Client: The target is a thioredoxin domain-containing protein from the Terrabacteria group, possibly just one domain of it: MTEYPKKDFTTGRSIVLLYGGYQNNCNITLSMLYDIEKRHSNINFIKVNTSKYYKVKEKYQIHILPTILYFRDGNLIDKLKGPFNYHQIEQMIQRS

My starting nanobody is: EVQLVESGGGLVQAGGSLRLSCVASGITLGDFGMAWYRQPPGNERDWVATIFRGSTDYADSVKGRFTVSRDNAKNTLYLQMNSLEPEDTATYYCWDVDYLIWGQGTLVTVSS

Computed backbone of the complex, before any changes:
Amino acid sequence: MTEYPKKDFTTGRSIVLLYGGYQNNCNITLSMLYDIEKRHSNINFIKVNTSKYYKVKEKYQIHILPTILYFRDGNLIDKLKGPFNYHQIEQMIQRS
Amino acid sequence: EVQLVESGGGLVQAGGSLRLSCVASGITLGDFGMAWYRQPPGNERDWVATIFRGSTDYADSVKGRFTVSRDNAKNTLYLQMNSLEPEDTATYYCWDVDYLIWGQGTLVTVSS
């Protein structure tokens, strides 16, 4: 996964993990997303530290972390509030 | 309304230098992070550099050659590009990392 802003989410398909604060469950989430990324080479997997880039959280009105946002061509088309599992993420990808 | 306008692109010989500017309106650059991206002809847009509250970070391919900076009085982001190579040929875009806004781009062509 790529750390924002080293990759943007304005083109193509992007899965964006919003994370931050003192939450410890980020490692489990990251491990899960690394595994899913290997099966979806046509999707950009991006992580955003919202302690630093907090306005990204505000723009999409996200109040619970971690949260996954799913973008297509810069448009937010789905989101998953944590906690989540492999099936929920794969189903989100397939529904789009 | 928030707008970003890049300028300073052009044709330069390899080994040369250019300074790109990005003028912002509708926001104050000093409060937020900014980035430079570039899109080589026929390729995806690649990250080049970020400035956030005085901290800077660079892509490995440009470290030591490019410098990002800003002038808060002029609400302007700069990219100083030195030791230019043909591989630096691209359209360069500024990006507001918080407002998620692109500029229009400025073309840089580096000839050998």

Consultant: None of these binders has been made or assayed, so every structure and binding effect here is a prediction.

Client: Numbering each chain sequentially, binder T50 in CDR2 rests against target P5. Would I regret ordering T50R, going by predicted binding?

Consultant: Probably; predicted binding gets much worse, and no reliable complex emerges. A long, charged arginine may be hard to fit where a small threonine meets the proline. We keep the starting design.

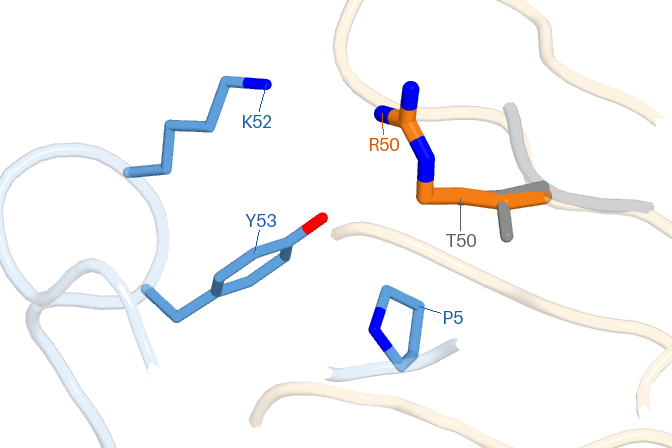
T50R near target P5, K52 and Y53, with the old side chain gray, the new one orange and target residues blue. The close-ups each come from a single predicted structure, whose polar contacts are dashed; only those that persist from model to model count as bonds in the text.

Client: Identify the expected impact of T50P, at that same contact with target P5.

Consultant: Predicted binding strength falls sharply, again without a trustworthy pose. Proline is small, but it restricts the backbone and lacks an amide hydrogen, so it may distort this stretch of the nanobody. T50 stays.

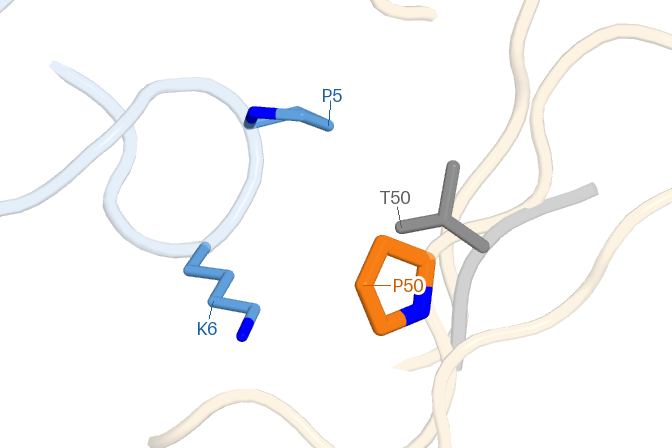
T50P with target P5 and K6.

Client: Binder W95 in CDR3 hydrogen-bonds to target Y4 and lies against T10. Verdict on W95R?

Consultant: Beneficial, in the prediction. R95 forms a salt bridge with target D8, and binder L100 picks up a contact with target V56. Three links go elsewhere: binder Y37 to the target's D8 backbone, binder E44 to target K7, and binder W102's hydrogen bond to target T10. Pairing with the aspartate apparently outweighs those losses. This becomes the working design.

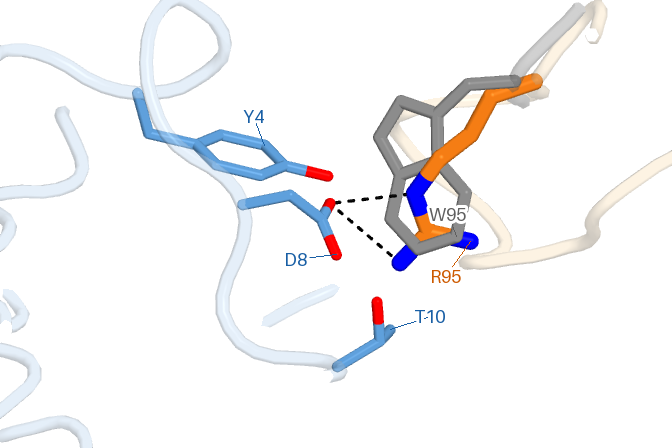
W95R with target Y4, D8 and T10.

Client: Binder D98, also in CDR3, sits against target Y53 and K55. Is D98A an order I'd regret?

Consultant: Probably; modelled binding is far weaker, and the binder finds no dependable placement. Alanine removes a polar group that may help shape the loop or suit the nearby lysine, though that is only an inference. I'd leave it out.

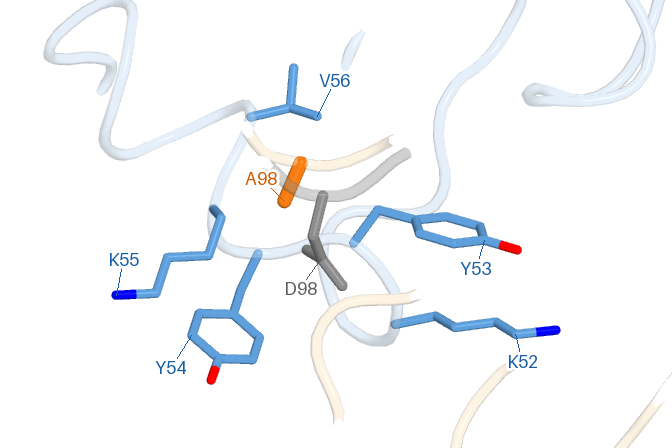
D98A beside target residues K52 through V56.

Client: What impact does D98E/Y99F have? Binder D98 touches target Y53 and K55, and binder Y99 leans on that same K55.

Consultant: Computed binding strength decreases. E98 keeps both contacts, but F99 only grazes target K59, and binder L100 loses target V56. The longer acid or the missing hydroxyl could be responsible; this pair doesn't separate them. Neither is kept.

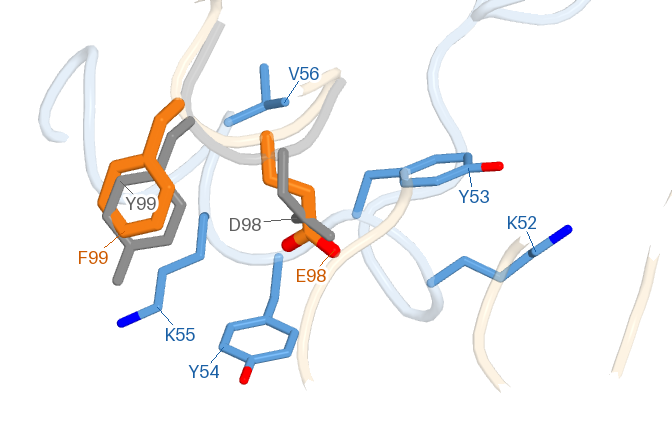
D98E/Y99F beside target residues K52 through V56.

Client: Binder D57 in CDR2 makes a salt bridge with target K6. Your verdict on D57R?

Consultant: Strongly detrimental, as modelled, with no credible pose. The replacement puts a positive charge opposite a lysine, which likely turns attraction into repulsion. D57 remains.

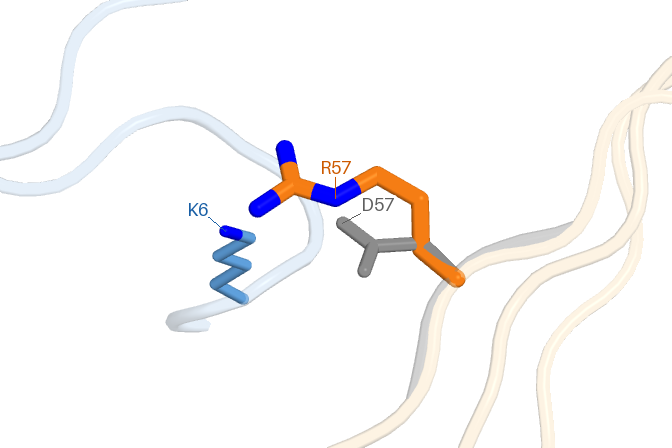
D57R, overlaid on the earlier design's pose, with target K6.

Client: Would I be sorry to order Y99N, changing the binder tyrosine that lies against target K55?

Consultant: No, it is predicted to improve binding. N99 hydrogen-bonds to K55. An asparagine oxygen can accept a bond from the lysine's charged tip, which probably suits this spot better than contact with a bulky ring. The working design now carries W95R/Y99N.

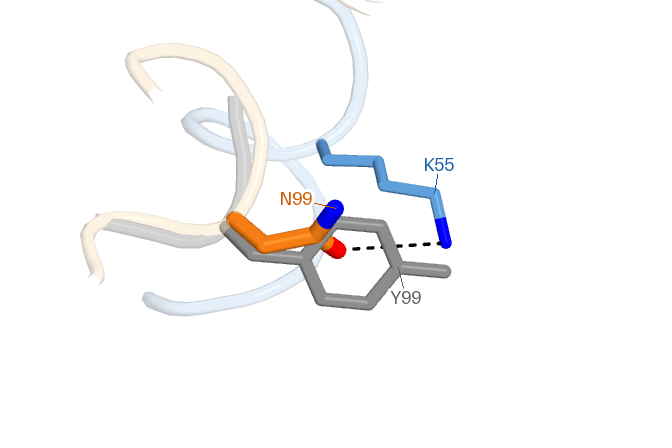
Y99N with target K55.

Client: Binder G33 in CDR1 just brushes target Y53. Identify the impact of G33A.

Consultant: Expected binding strength drops a long way. A33 does settle against Y53, but binder T50 loses target P5, and binder L100 loses target F9 and Y60. The methyl group may nudge the interface while offering no polar interaction in return. We don't take it.

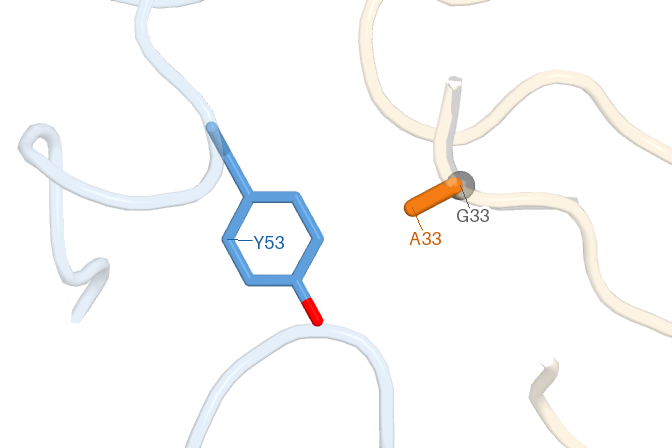
G33A with target Y53.

Client: Binder F52 in CDR2 contacts target K52. Binder V97 in CDR3 nestles against target Y4, P5 and Y53, with a backbone hydrogen bond to Y4. Verdict on F52G/V97T?

Consultant: Very detrimental to predicted binding. G52 makes no lasting contact, and T97 keeps Y4 and P5, including the backbone bond, but loses Y53. Binder T50 also parts from target P5, and binder D98 from target Y53. Both replacements remove nonpolar surface, a plausible cause, but I can't divide the blame. The working design stands.

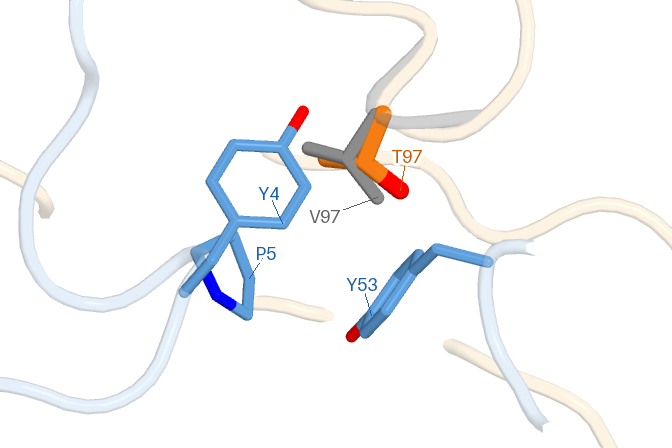
V97T with target Y4, P5 and Y53.

Client: Would I regret G33D/D98S? Binder G33 has that faint contact with target Y53, while binder D98 rests on target Y53 and K55.

Consultant: No, modelled binding improves. D33 forms a salt bridge with target K52 and both hydrogen-bonds to and presses against Y53, while S98 only skims Y53 and K55. Binder E44 gains a hydrogen bond to target N44. Binder F32, T50 and F52 lose their contacts with target K55, P5 and K52, respectively.

An acid at 33 can engage the lysine and tyrosine as alanine cannot, and serine keeps 98 polar. That may explain the gain, but neither replacement is seen alone. Both join the working design.

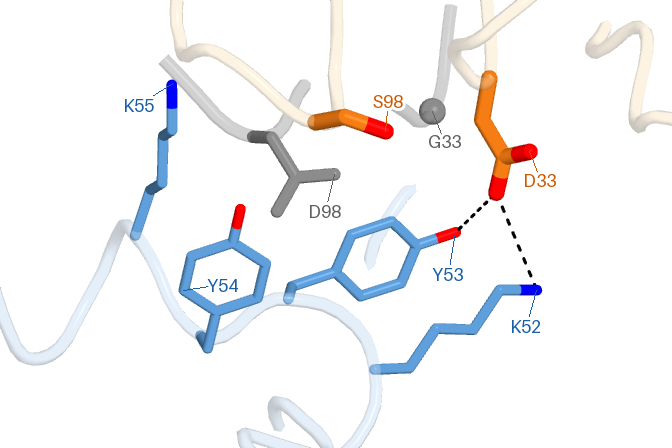
G33D/D98S with target K52, Y53, Y54 and K55.

Client: Binder V97 now touches target Y4 and P5 and keeps its backbone bond to Y4. Binder L100, in CDR3, lies against target V56 and K59. What is the impact of V97L/L100S?

Consultant: Predicted binding strength decreases greatly, and the binder shifts position. L97 touches target P5 and Y53 without the Y4 bond, and S100 hardly reaches target T10. Binder D33 gives up target K52 and Y53 for a salt bridge with K55. Binder D31 gains a backbone hydrogen bond to that K55, and binder W47 meets target P5. Enlarging one nonpolar anchor while removing another may unseat CDR3. We carry neither forward.

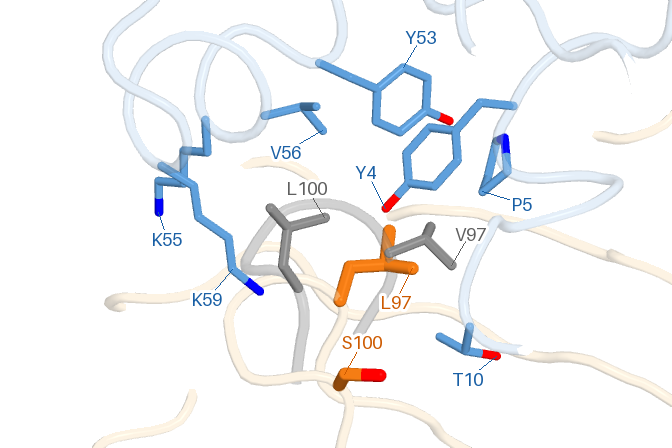
V97L/L100S with target Y4, P5, T10, Y53, K55, V56 and K59.

Client: Binder F52 is now only lightly in touch with target K52 and Y53, and binder R95 pairs with target D8. Verdict on F52I/R95W?

Consultant: Heavily detrimental by prediction, with no convincing complex. Tryptophan cannot keep the salt bridge, which is a likely cost, but this variant alone can't tell us what isoleucine contributes. The working design is unchanged.

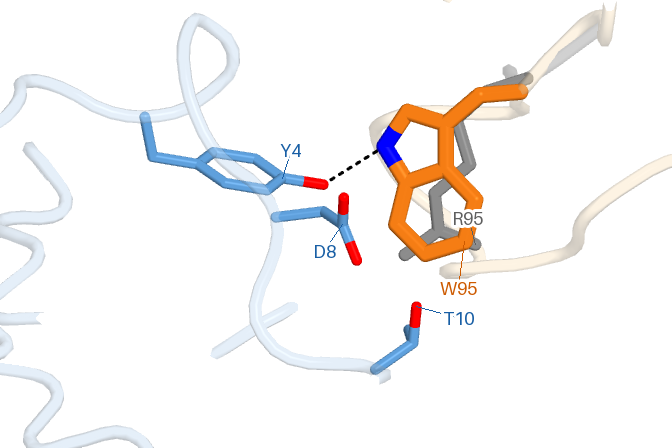
R95W with target Y4, D8 and T10.

Client: And F52I alone, at that light contact with target K52 and Y53? Would I regret ordering it?

Consultant: Probably; computed binding gets worse, though less so than with the pair. I52 brushes the same two residues, so the contacts don't explain the decline. We keep phenylalanine.

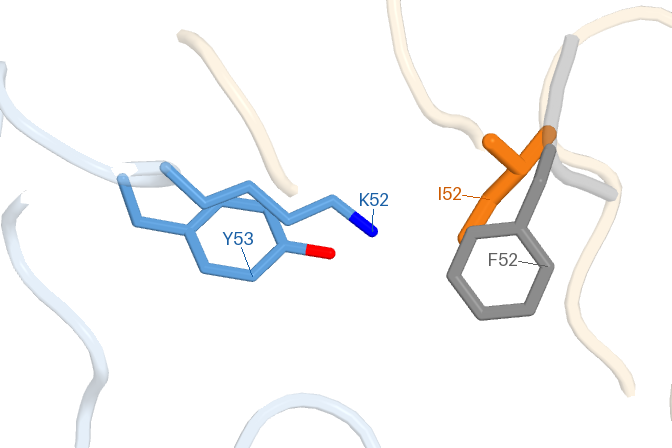
F52I with target K52 and Y53.

Client: Identify the impact of L100Q, where the binder's leucine meets target V56 and K59.

Consultant: Expected binding strength falls steeply, and no pose can be trusted. Leucine suits a valine and the hydrocarbon stem of a lysine, whereas glutamine's amide would probably be poorly satisfied there. L100 stays.

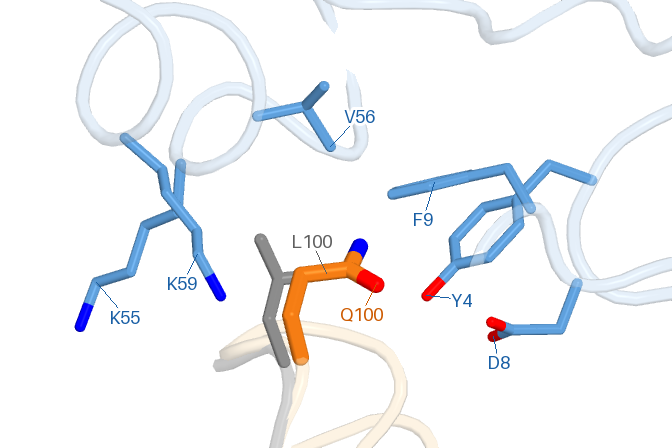
L100Q, overlaid on the earlier design's pose, with target Y4, D8, F9, K55, V56 and K59.

Client: Verdict on R95W by itself, replacing the binder arginine that is salt-bridged to target D8?

Consultant: Strongly detrimental, the prediction says. W95 hydrogen-bonds to target Y4 and touches D8 and T10. Binder F52 regains target K52 and binder V97 regains target Y53, but the hydrogen bonds from binder E44 to target N44 and binder W102 to target T10 disappear. Arginine has now come out ahead of tryptophan in two backgrounds, suggesting that the charge pair matters more than the ring's added contact. R95 stays.

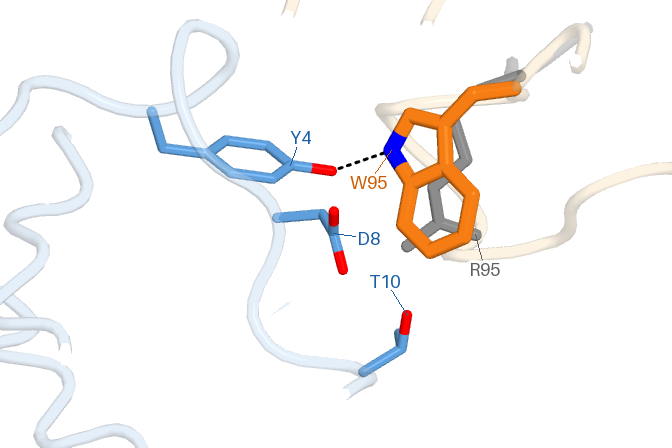
R95W with target Y4, D8 and T10.

Client: Binder D33 engages target K52 and Y53, and binder L100 sits against target V56 and K59. Is D33K/L100W something I'd regret ordering?

Consultant: Probably; predicted binding is far worse, with no reliable arrangement of the two proteins. Lysine at 33 would face another positive charge, and tryptophan may be too large for the leucine's place. Either could be enough, and neither is adopted.

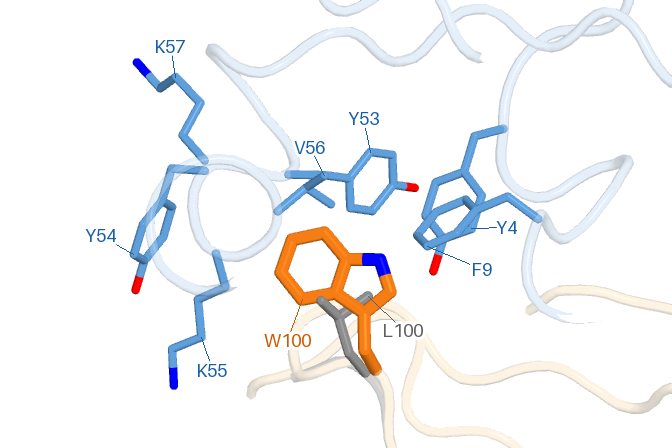
L100W, overlaid on the earlier design's pose, with target Y4, F9 and Y53 through K57.

Client: Binder T28 in CDR1 has no persistent contact with the target. What impact does T28N have?

Consultant: Modelled binding strength is essentially unaffected. N28 makes no lasting contact either, so this is presumably just one polar side chain for another away from the interface. We keep T28.

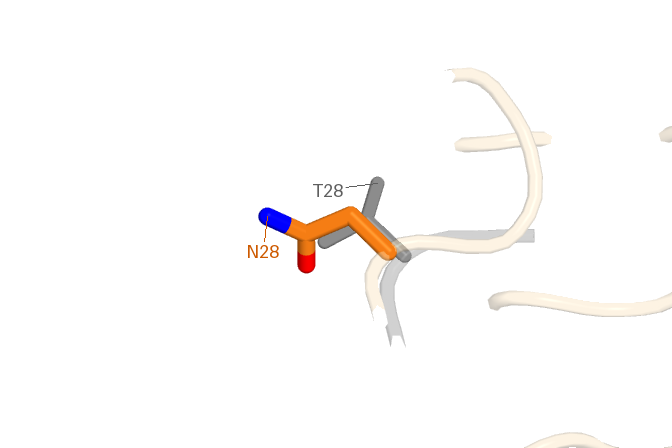
T28N, with no target residue near enough to be drawn.

Client: Which design comes out best overall?

Consultant: The one carrying G33D/W95R/D98S/Y99N. Its predicted binding is far better than the starting design's, and its interface is modelled with confidence. Its sequence is: EVQLVESGGGLVQAGGSLRLSCVASGITLGDFDMAWYRQPPGNERDWVATIFRGSTDYADSVKGRFTVSRDNAKNTLYLQMNSLEPEDTATYYCRDVSNLIWGQGTLVTVSS

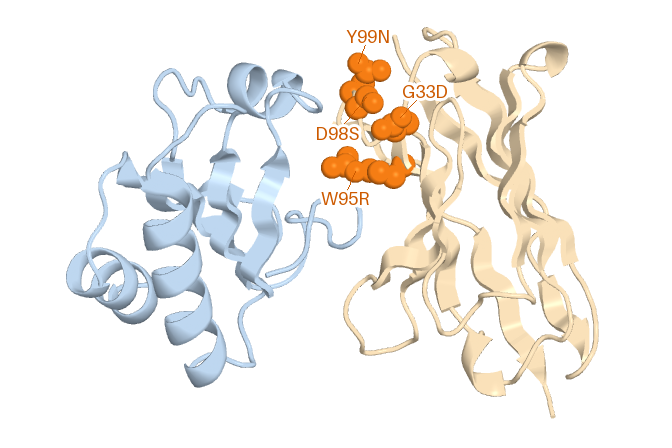
The whole final complex, with the target pale blue, the binder pale orange and side chains that differ from the start as orange spheres.

Client: So what does this target want from a binder?

Consultant: The predictions favor matched charges: arginine at binder 95 for target D8, aspartate at 57 for target K6, and aspartate at 33 for target K52 and Y53, although that one arrives together with serine at 98. They also favor asparagine at 99 as a hydrogen-bond partner for target K55.

Alongside these, they favor moderately sized nonpolar side chains in CDR3: valine at 97 against target Y4 and P5, with its backbone bond to Y4, and leucine at 100 against target V56 and K59. Binder T50 and F52 look worth keeping despite little direct contact. The framework contributes too, though none of these positions is varied: binder Y37 meets target P5 and D8, binder E44 and R45 meet target N44 and T11, binder W47 meets target K6, and binder W102 meets target D8 and T10.

The predictions argue against positive charges facing the target's lysines, arginine or proline at binder 50, alanine at 33 or 98, isoleucine at 52, tryptophan at 95 and a polar residue at 100. Added contact alone does not ensure better predicted binding here; the side chain's chemistry has to suit its partner.